Swapping residues in a nanobody against YiaD

The target was the OmpA-like domain of the probable lipoprotein YiaD from Escherichia coli.

Target sequence: GDNIILNMPNNVTFDSSSATLKPAGANTLTGVAMVLKEYPKTAVNVIGYTDSTGGHDLNMRLSQQRADSVASALITQGVDASRIRTQGLGPANPIASNSTAEGKAQNRRVEITLSPL

Starting nanobody, numbered sequentially along the chain: EVQLVESGGGVVQPGRSLRLSCAASGFTISSHGMHWVRQAPGKGLEWIGNISSSGSTNYNPSLKSLVTISRDDSTNTLYLQMNSLRAEDTAIYYCAKLSLIPPRGGTYDIKVYWGKGTLVTVSS

A model of the two together, with the target as the first chain:
Amino acid sequence: GDNIILNMPNNVTFDSSSATLKPAGANTLTGVAMVLKEYPKTAVNVIGYTDSTGGHDLNMRLSQQRADSVASALITQGVDASRIRTQGLGPANPIASNSTAEGKAQNRRVEITLSPL
Amino acid sequence: EVQLVESGGGVVQPGRSLRLSCAASGFTISSHGMHWVRQAPGKGLEWIGNISSSGSTNYNPSLKSLVTISRDDSTNTLYLQMNSLRAEDTAIYYCAKLSLIPPRGGTYDIKVYWGKGTLVTVSS
Repeated sequence: GDNIILNMPNNVTFDSSSATLKPAGANTLTGVAMVLKEYPKTAVNVIGYTDSTGGHDLNMRLSQQRADSVASALITQGVDASRIRTQGLGPANPIASNSTAEGKAQNRRVEITLSPL
Repeated sequence: EVQLVESGGGVVQPGRSLRLSCAASGFTISSHGMHWVRQAPGKGLEWIGNISSSGSTNYNPSLKSLVTISRDDSTNTLYLQMNSLRAEDTAIYYCAKLSLIPPRGGTYDIKVYWGKGTLVTVSS
């Protein structure tokens, strides 16, 4: 089936090396929460990713913490917590080259996937 | 061209009620989800609630007892009723229409159409 995937680049969403949301990231999540309200009969997966640099364990933890921060912001905006699952996958599933600064920036992201219940 | 124009804001005493209006043009309001959002001075955006195309309403749990969203399809107008207003309800209030714009392959871009906002000041 078709899923809706929403991509949030980490450099716009979070402070560097942090799970703390930037003001611009928090504002973007208000728009995302509105999408989630339009499609209420969906499961919401929040998946954090890093680029391939740095320690694997750190990347897994940071990506999980970032996914959790996104989920918490959505819940504060009124999204039902029971719909939301989070996962940090660190450097998994690159969408661009980890050999270039531009590719690494694209890989540093949070994806929010809506799927039918 | 989608346009949203809020009205009904102003200065109001604590404890009073106020109804805001959002006149929509360029689309049929009953065919889309419509949202109210506010921004208090120095704060980020706060989602208030929505009304779906079917007429179902959902509200931010922190505001649920204080607000009611409705619409009038014949005038293409969205409403926000606010009761028992407090100083912390001072904010610019926006109505919004959300569109998902799919490229081929199932990935969507989010487009949010915002109104200009209407200021509500709850004065002591």

All structures and effects on binding were computed, and none was tested by experiment.

After swaps of Y to V at position 108 and I to S at position 110, both in CDR3, the binder was predicted to hold the target more loosely than the starting design did. Neither version could be placed reliably on the target, so contacts could not explain the loss. Both swaps were dropped.

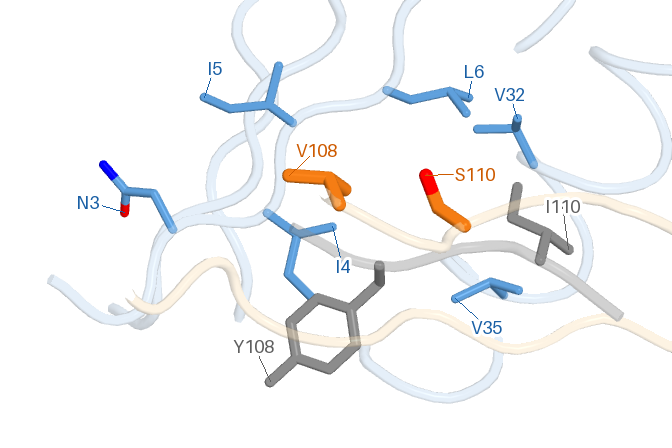
Y to V at position 108 and I to S at position 110 near target I4, I5, L6 and V35, with old side chains gray, new ones orange and target residues blue. Only one of the repeated predictions is pictured each time, with dashes for its possible hydrogen bonds; the text goes by what most predictions agree on, which may be fewer bonds.

With G to P at position 33 in CDR1 and N to D at position 58 in CDR2, the binder was expected to bind more tightly. A well-defined complex emerged, with P33 resting against target E38 and the negative D58 forming a salt bridge with target K37. Proline's stiffness, the charge pair or both may have helped. This became the best design so far.

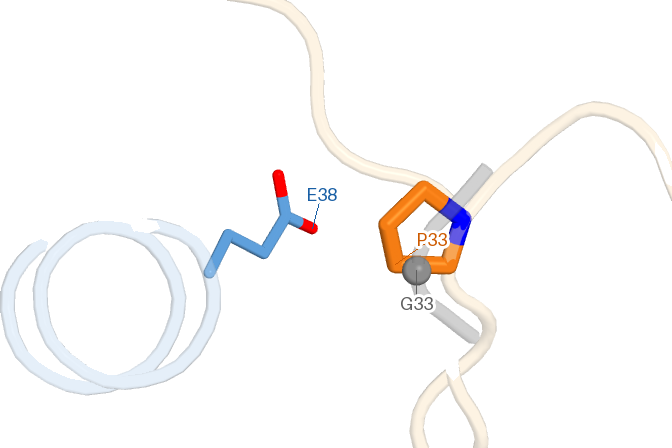
G to P at position 33, with target E38.

Modeled binding for G to N at position 106 and K to D at position 111, both in CDR3, about matched the best design so far. Where glycine had grazed target I5, N106 lay against target N3 and I5 and hydrogen-bonded to their backbones. Position 111 made no lasting contact either way. Binder L100 lost its packing with target I4, V35 and Y39, perhaps canceling the gain. Neither swap was kept.

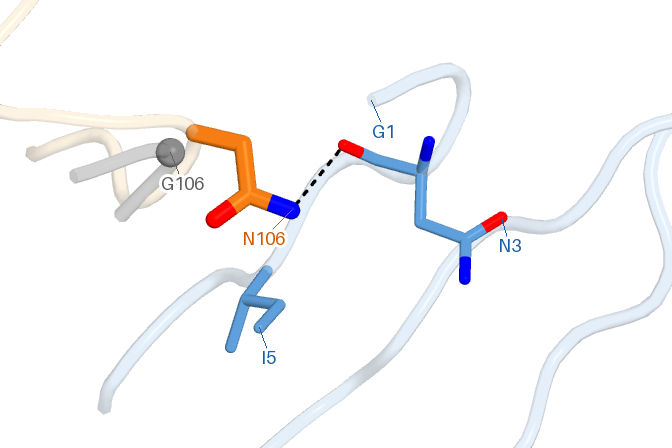
G to N at position 106, with target G1, N3 and I5.

Swapping N to Q at position 50 in CDR2 and Y to F at position 108 seemed to leave predicted affinity lower. N50 had only brushed target K37, while Y108 had lain against target I4 and paired backbones with target I5. The variant had no dependable placement, so the longer amide and the missing hydroxyl remained equally possible causes. It was discarded.

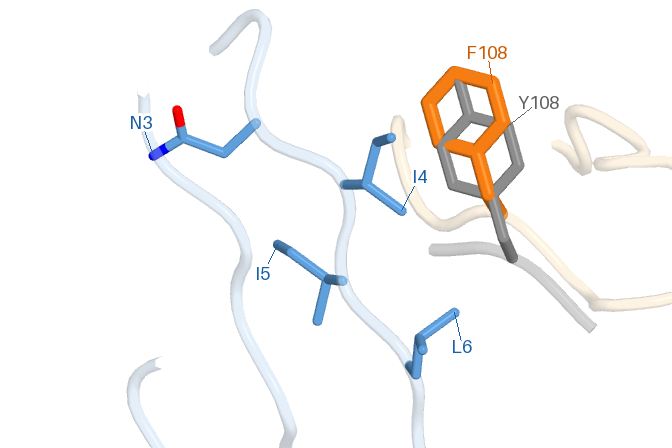
Y to F at position 108, with target N3, I4, I5 and L6.

The sequence containing L to F at position 100 and I to H at position 110 was computed to bind more loosely and was dropped. In CDR3, L100 had touched target I4, V35 and Y39, and I110 had touched target L6, V32 and V35. The new complex was uncertain, but a bulky ring or a polar histidine may have suited this hydrophobic patch poorly.

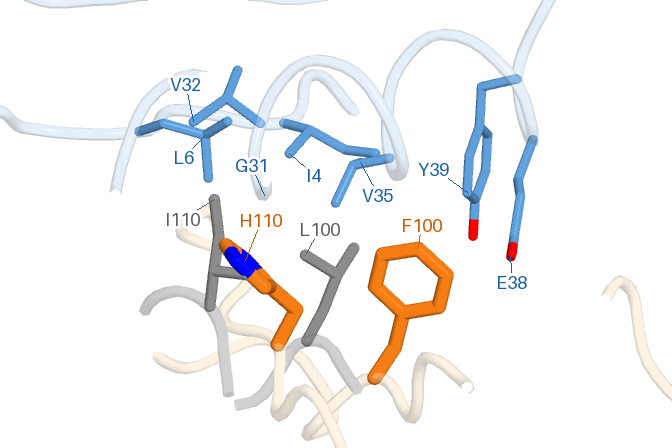
L to F at position 100 and I to H at position 110, with target I4, L6, V32, V35 and Y39.

After L to M at position 100 and T to V at position 107, the binder's predicted grip was about that of the best design so far. M100 kept target I4 and V35 but lost Y39, and residue 107 moved from target N7 to the nonpolar I5. The D58 salt bridge and some packing on target M34 also disappeared. The swaps appeared tolerated but were not retained.

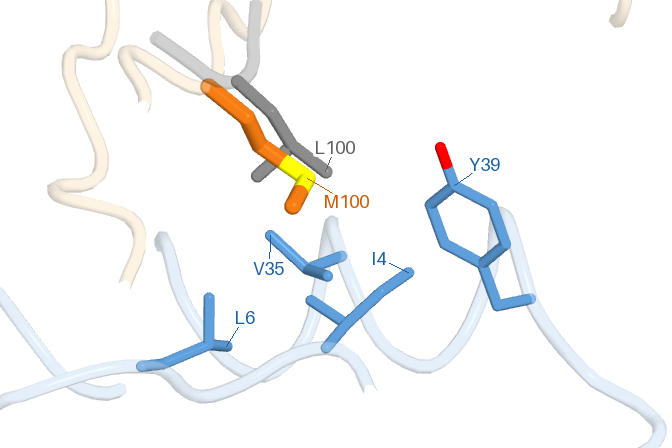
L to M at position 100, with target I4, L6, V35 and Y39.

With L to V at position 98 and G to N at position 106, both in CDR3, the binder was expected to bind far more tightly. The smaller V98 stayed on hydrophobic target M34 and V35 but no longer met the charged E38, plausibly a better match. N106, like glycine, only skimmed target I5. Binder N60 gained a hydrogen bond to the backbone of target T76, while binder W47 left target M34. Neither swap could be credited alone, and both were carried forward.

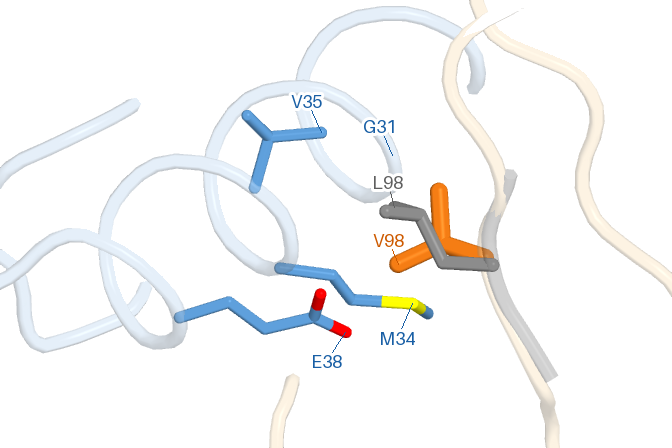
L to V at position 98, with target G31, M34, V35 and E38.

For S to D at position 31 in CDR1 and G to P at position 105 in CDR3, computed binding was on a par with the best design so far. Neither position engaged the target steadily, before or after. Binder R104 gained a salt bridge with target E111, possibly offset by framework L45 and W47 losing backbone hydrogen bonds to target Q77. The pair was set aside.

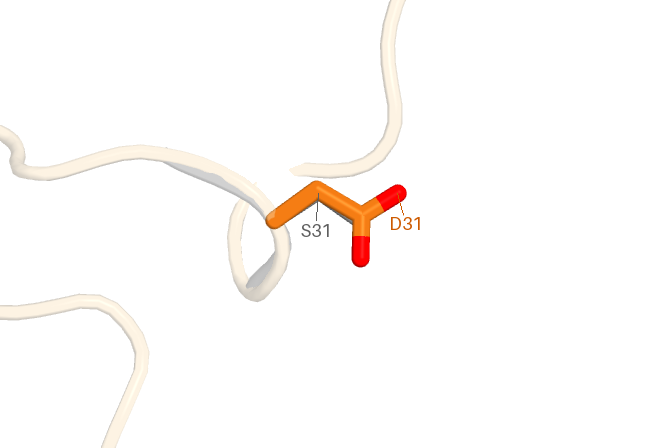
S to D at position 31, with the old binder overlaid on the new pose and no target residue near enough to draw.

Swapping I to L at position 110 appeared to leave predicted affinity about where it was. Both isomers nestled against target L6, G31, V32 and V35, suggesting that either aliphatic shape fitted, although the N60 hydrogen bond was lost. Isoleucine stayed.

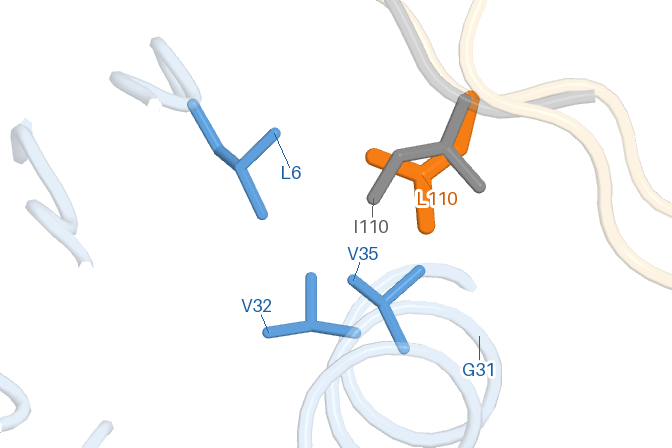
I to L at position 110, with target L6, G31, V32 and V35.

The sequence containing T to G at position 107 bound with roughly unchanged tightness in the prediction. Removing the side chain weakened packing on target I5 and N7, and some framework contacts went too. New hydrogen bonds from binder N106 to target N7 and E111 may have compensated. Threonine was retained.

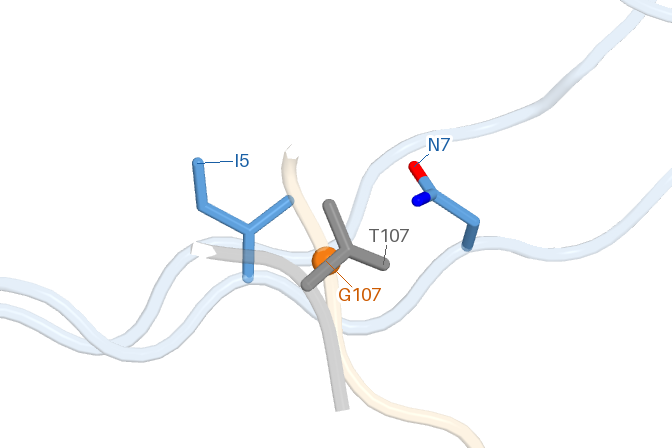
T to G at position 107, with target I5 and N7.

After N to L at position 106, the binder was predicted to hold on more tightly than the best design so far, and it took that place. Both residues made only glancing contact with target I5, so the contacts left the gain unexplained.

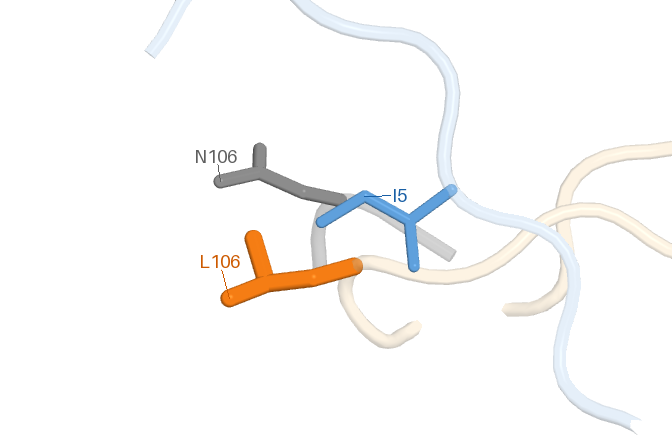
N to L at position 106, with target I5.

With P to V at position 103 in CDR3 and L to N at position 106, the binder was expected to bind more tightly, and both swaps were kept. Unlike leucine, the restored N106 hydrogen-bonded to the backbones of target N3 and I5. Binder R104 reached target I95 and formed a salt bridge with target E111, despite approaching the positive target R109, while framework bonds to target Q77 were lost. Position 103 had no stable contact with either residue. Still, V103 alone distinguished this design from the earlier best carrying N106, so removing proline may have let the loop settle more favorably.

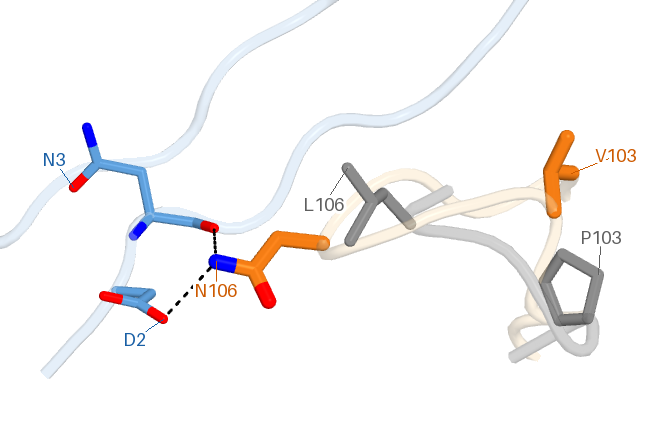
P to V at position 103 and L to N at position 106, with target D2 and N3.

Modeled binding for P to F at position 33 and V to I at position 98 came out about level with the best design so far. The larger residues kept the same partners, target E38 for position 33 and target M34 and V35 for position 98. Extra hydrophobic packing nearby brought no evident benefit, and neither swap was adopted.

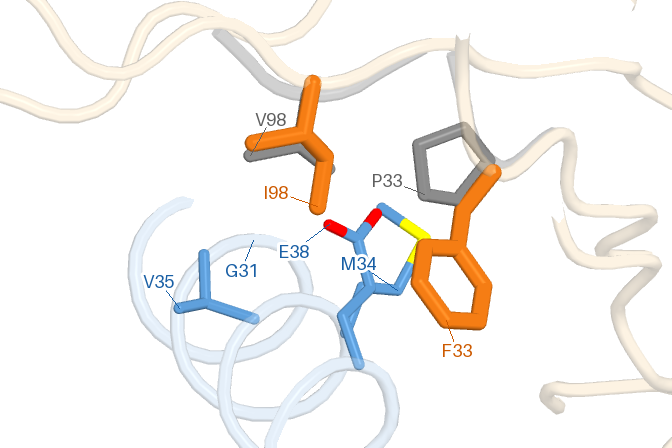
P to F at position 33 and V to I at position 98, with target G31, M34, V35 and E38.

Swapping H to R at position 35 in CDR1 and T to E at position 107 seemed to leave predicted affinity lower. H35 had hydrogen-bonded to target E38. As the binder shifted, R35 bonded to target Q77 instead and came near target K37, a potentially repulsive pairing. E107 added a hydrogen bond to target N7, but the binder lost contacts with target T30 and I95. The design was dropped.

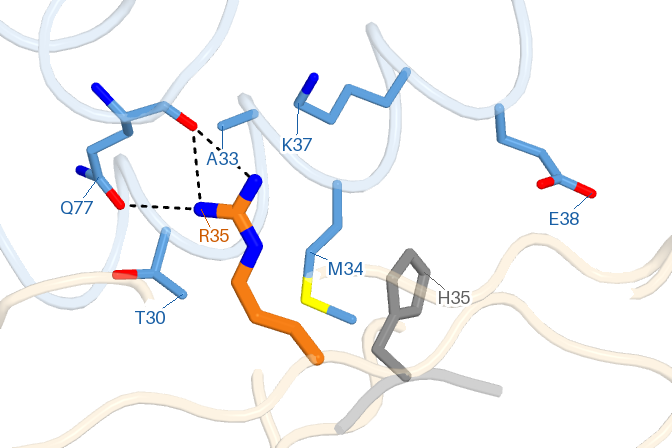
H to R at position 35, with target M34, K37, E38 and Q77.

The sequence containing H to R at position 35 and T to F at position 107 was computed to bind about as tightly as the best design so far. R35 again traded target E38 for Q77, this time without crowding target K37. F107 kept threonine's contact with target I5 and also reached target E111. Only position 107 differed from the preceding design, suggesting that a neutral ring suited this acidic neighbor better than glutamate did. Neither swap was kept.

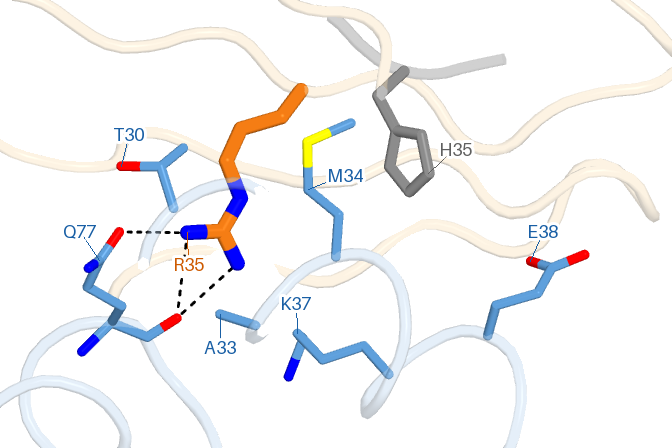
H to R at position 35, with target T30, M34, K37, E38 and Q77.

After N to E at position 50 in CDR2 and D to Y at position 109 in CDR3, the binder was predicted to hold the target more loosely than the best design so far did. Like asparagine, E50 only grazed target K37, forming no salt bridge, and it also brushed the negative target E38. D109 had hydrogen-bonded to target N7, whereas Y109 merely leaned against target N7 and P9. Framework bonds to target Q77 returned, but binder H35 and R104 lost their packing with target E38 and I95, respectively. The missing bond to N7, the neighboring negative charges or both may have caused the loss. Both swaps were discarded.

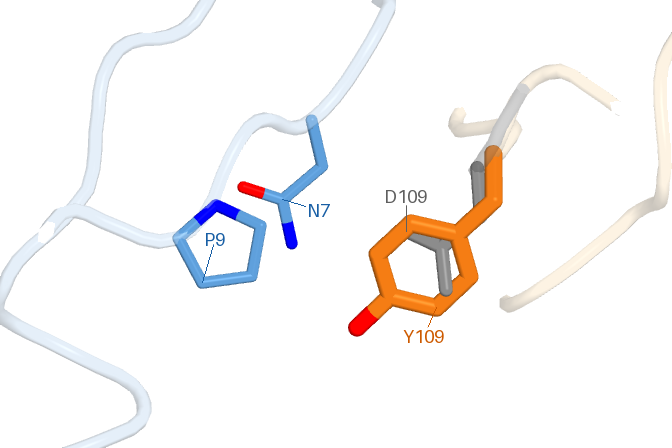
D to Y at position 109, with target N7 and P9.

The best design overall carried G to P at position 33, N to D at position 58, L to V at position 98, P to V at position 103 and G to N at position 106. It was predicted to bind far more tightly than the start, through a confidently modeled interface.

Final sequence: EVQLVESGGGVVQPGRSLRLSCAASGFTISSHPMHWVRQAPGKGLEWIGNISSSGSTDYNPSLKSLVTISRDDSTNTLYLQMNSLRAEDTAIYYCAKVSLIPVRGNTYDIKVYWGKGTLVTVSS

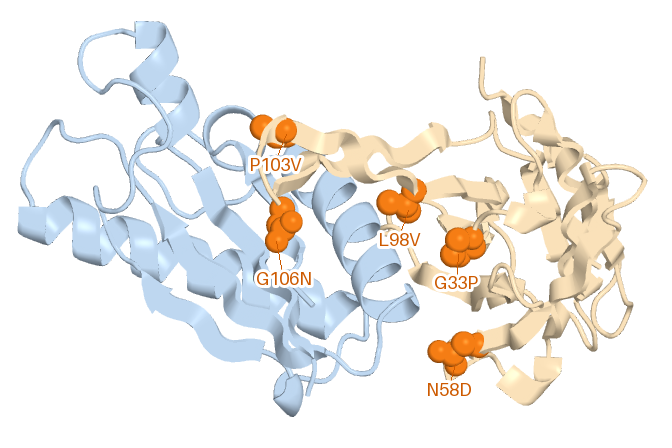
The final complex, with the target pale blue, the binder pale orange and side chains differing from the start as orange spheres.

The predictions favored a binder that covered the target's hydrophobic patch around L6, V32, M34 and V35 with aliphatic side chains at positions 96, 98, 100 and 110, supported by W114. They also favored CDR3 running alongside the target strand, with N106 and Y108 pairing backbones with it and D109 hydrogen-bonding to target N7. At the edges, H35 supplied a hydrogen bond for target E38 and R104 a positive charge for target E111. P33 and D58 arrived together with the first well-defined complex, although the D58 salt bridge was absent at the end, and valine was preferred to proline at the noncontacting position 103.

The predictions argued against polar residues at position 110, replacing N50, Y108 or D109, and combining R35 with E107. Each warning came from paired swaps, so it applied most firmly to the combination tried.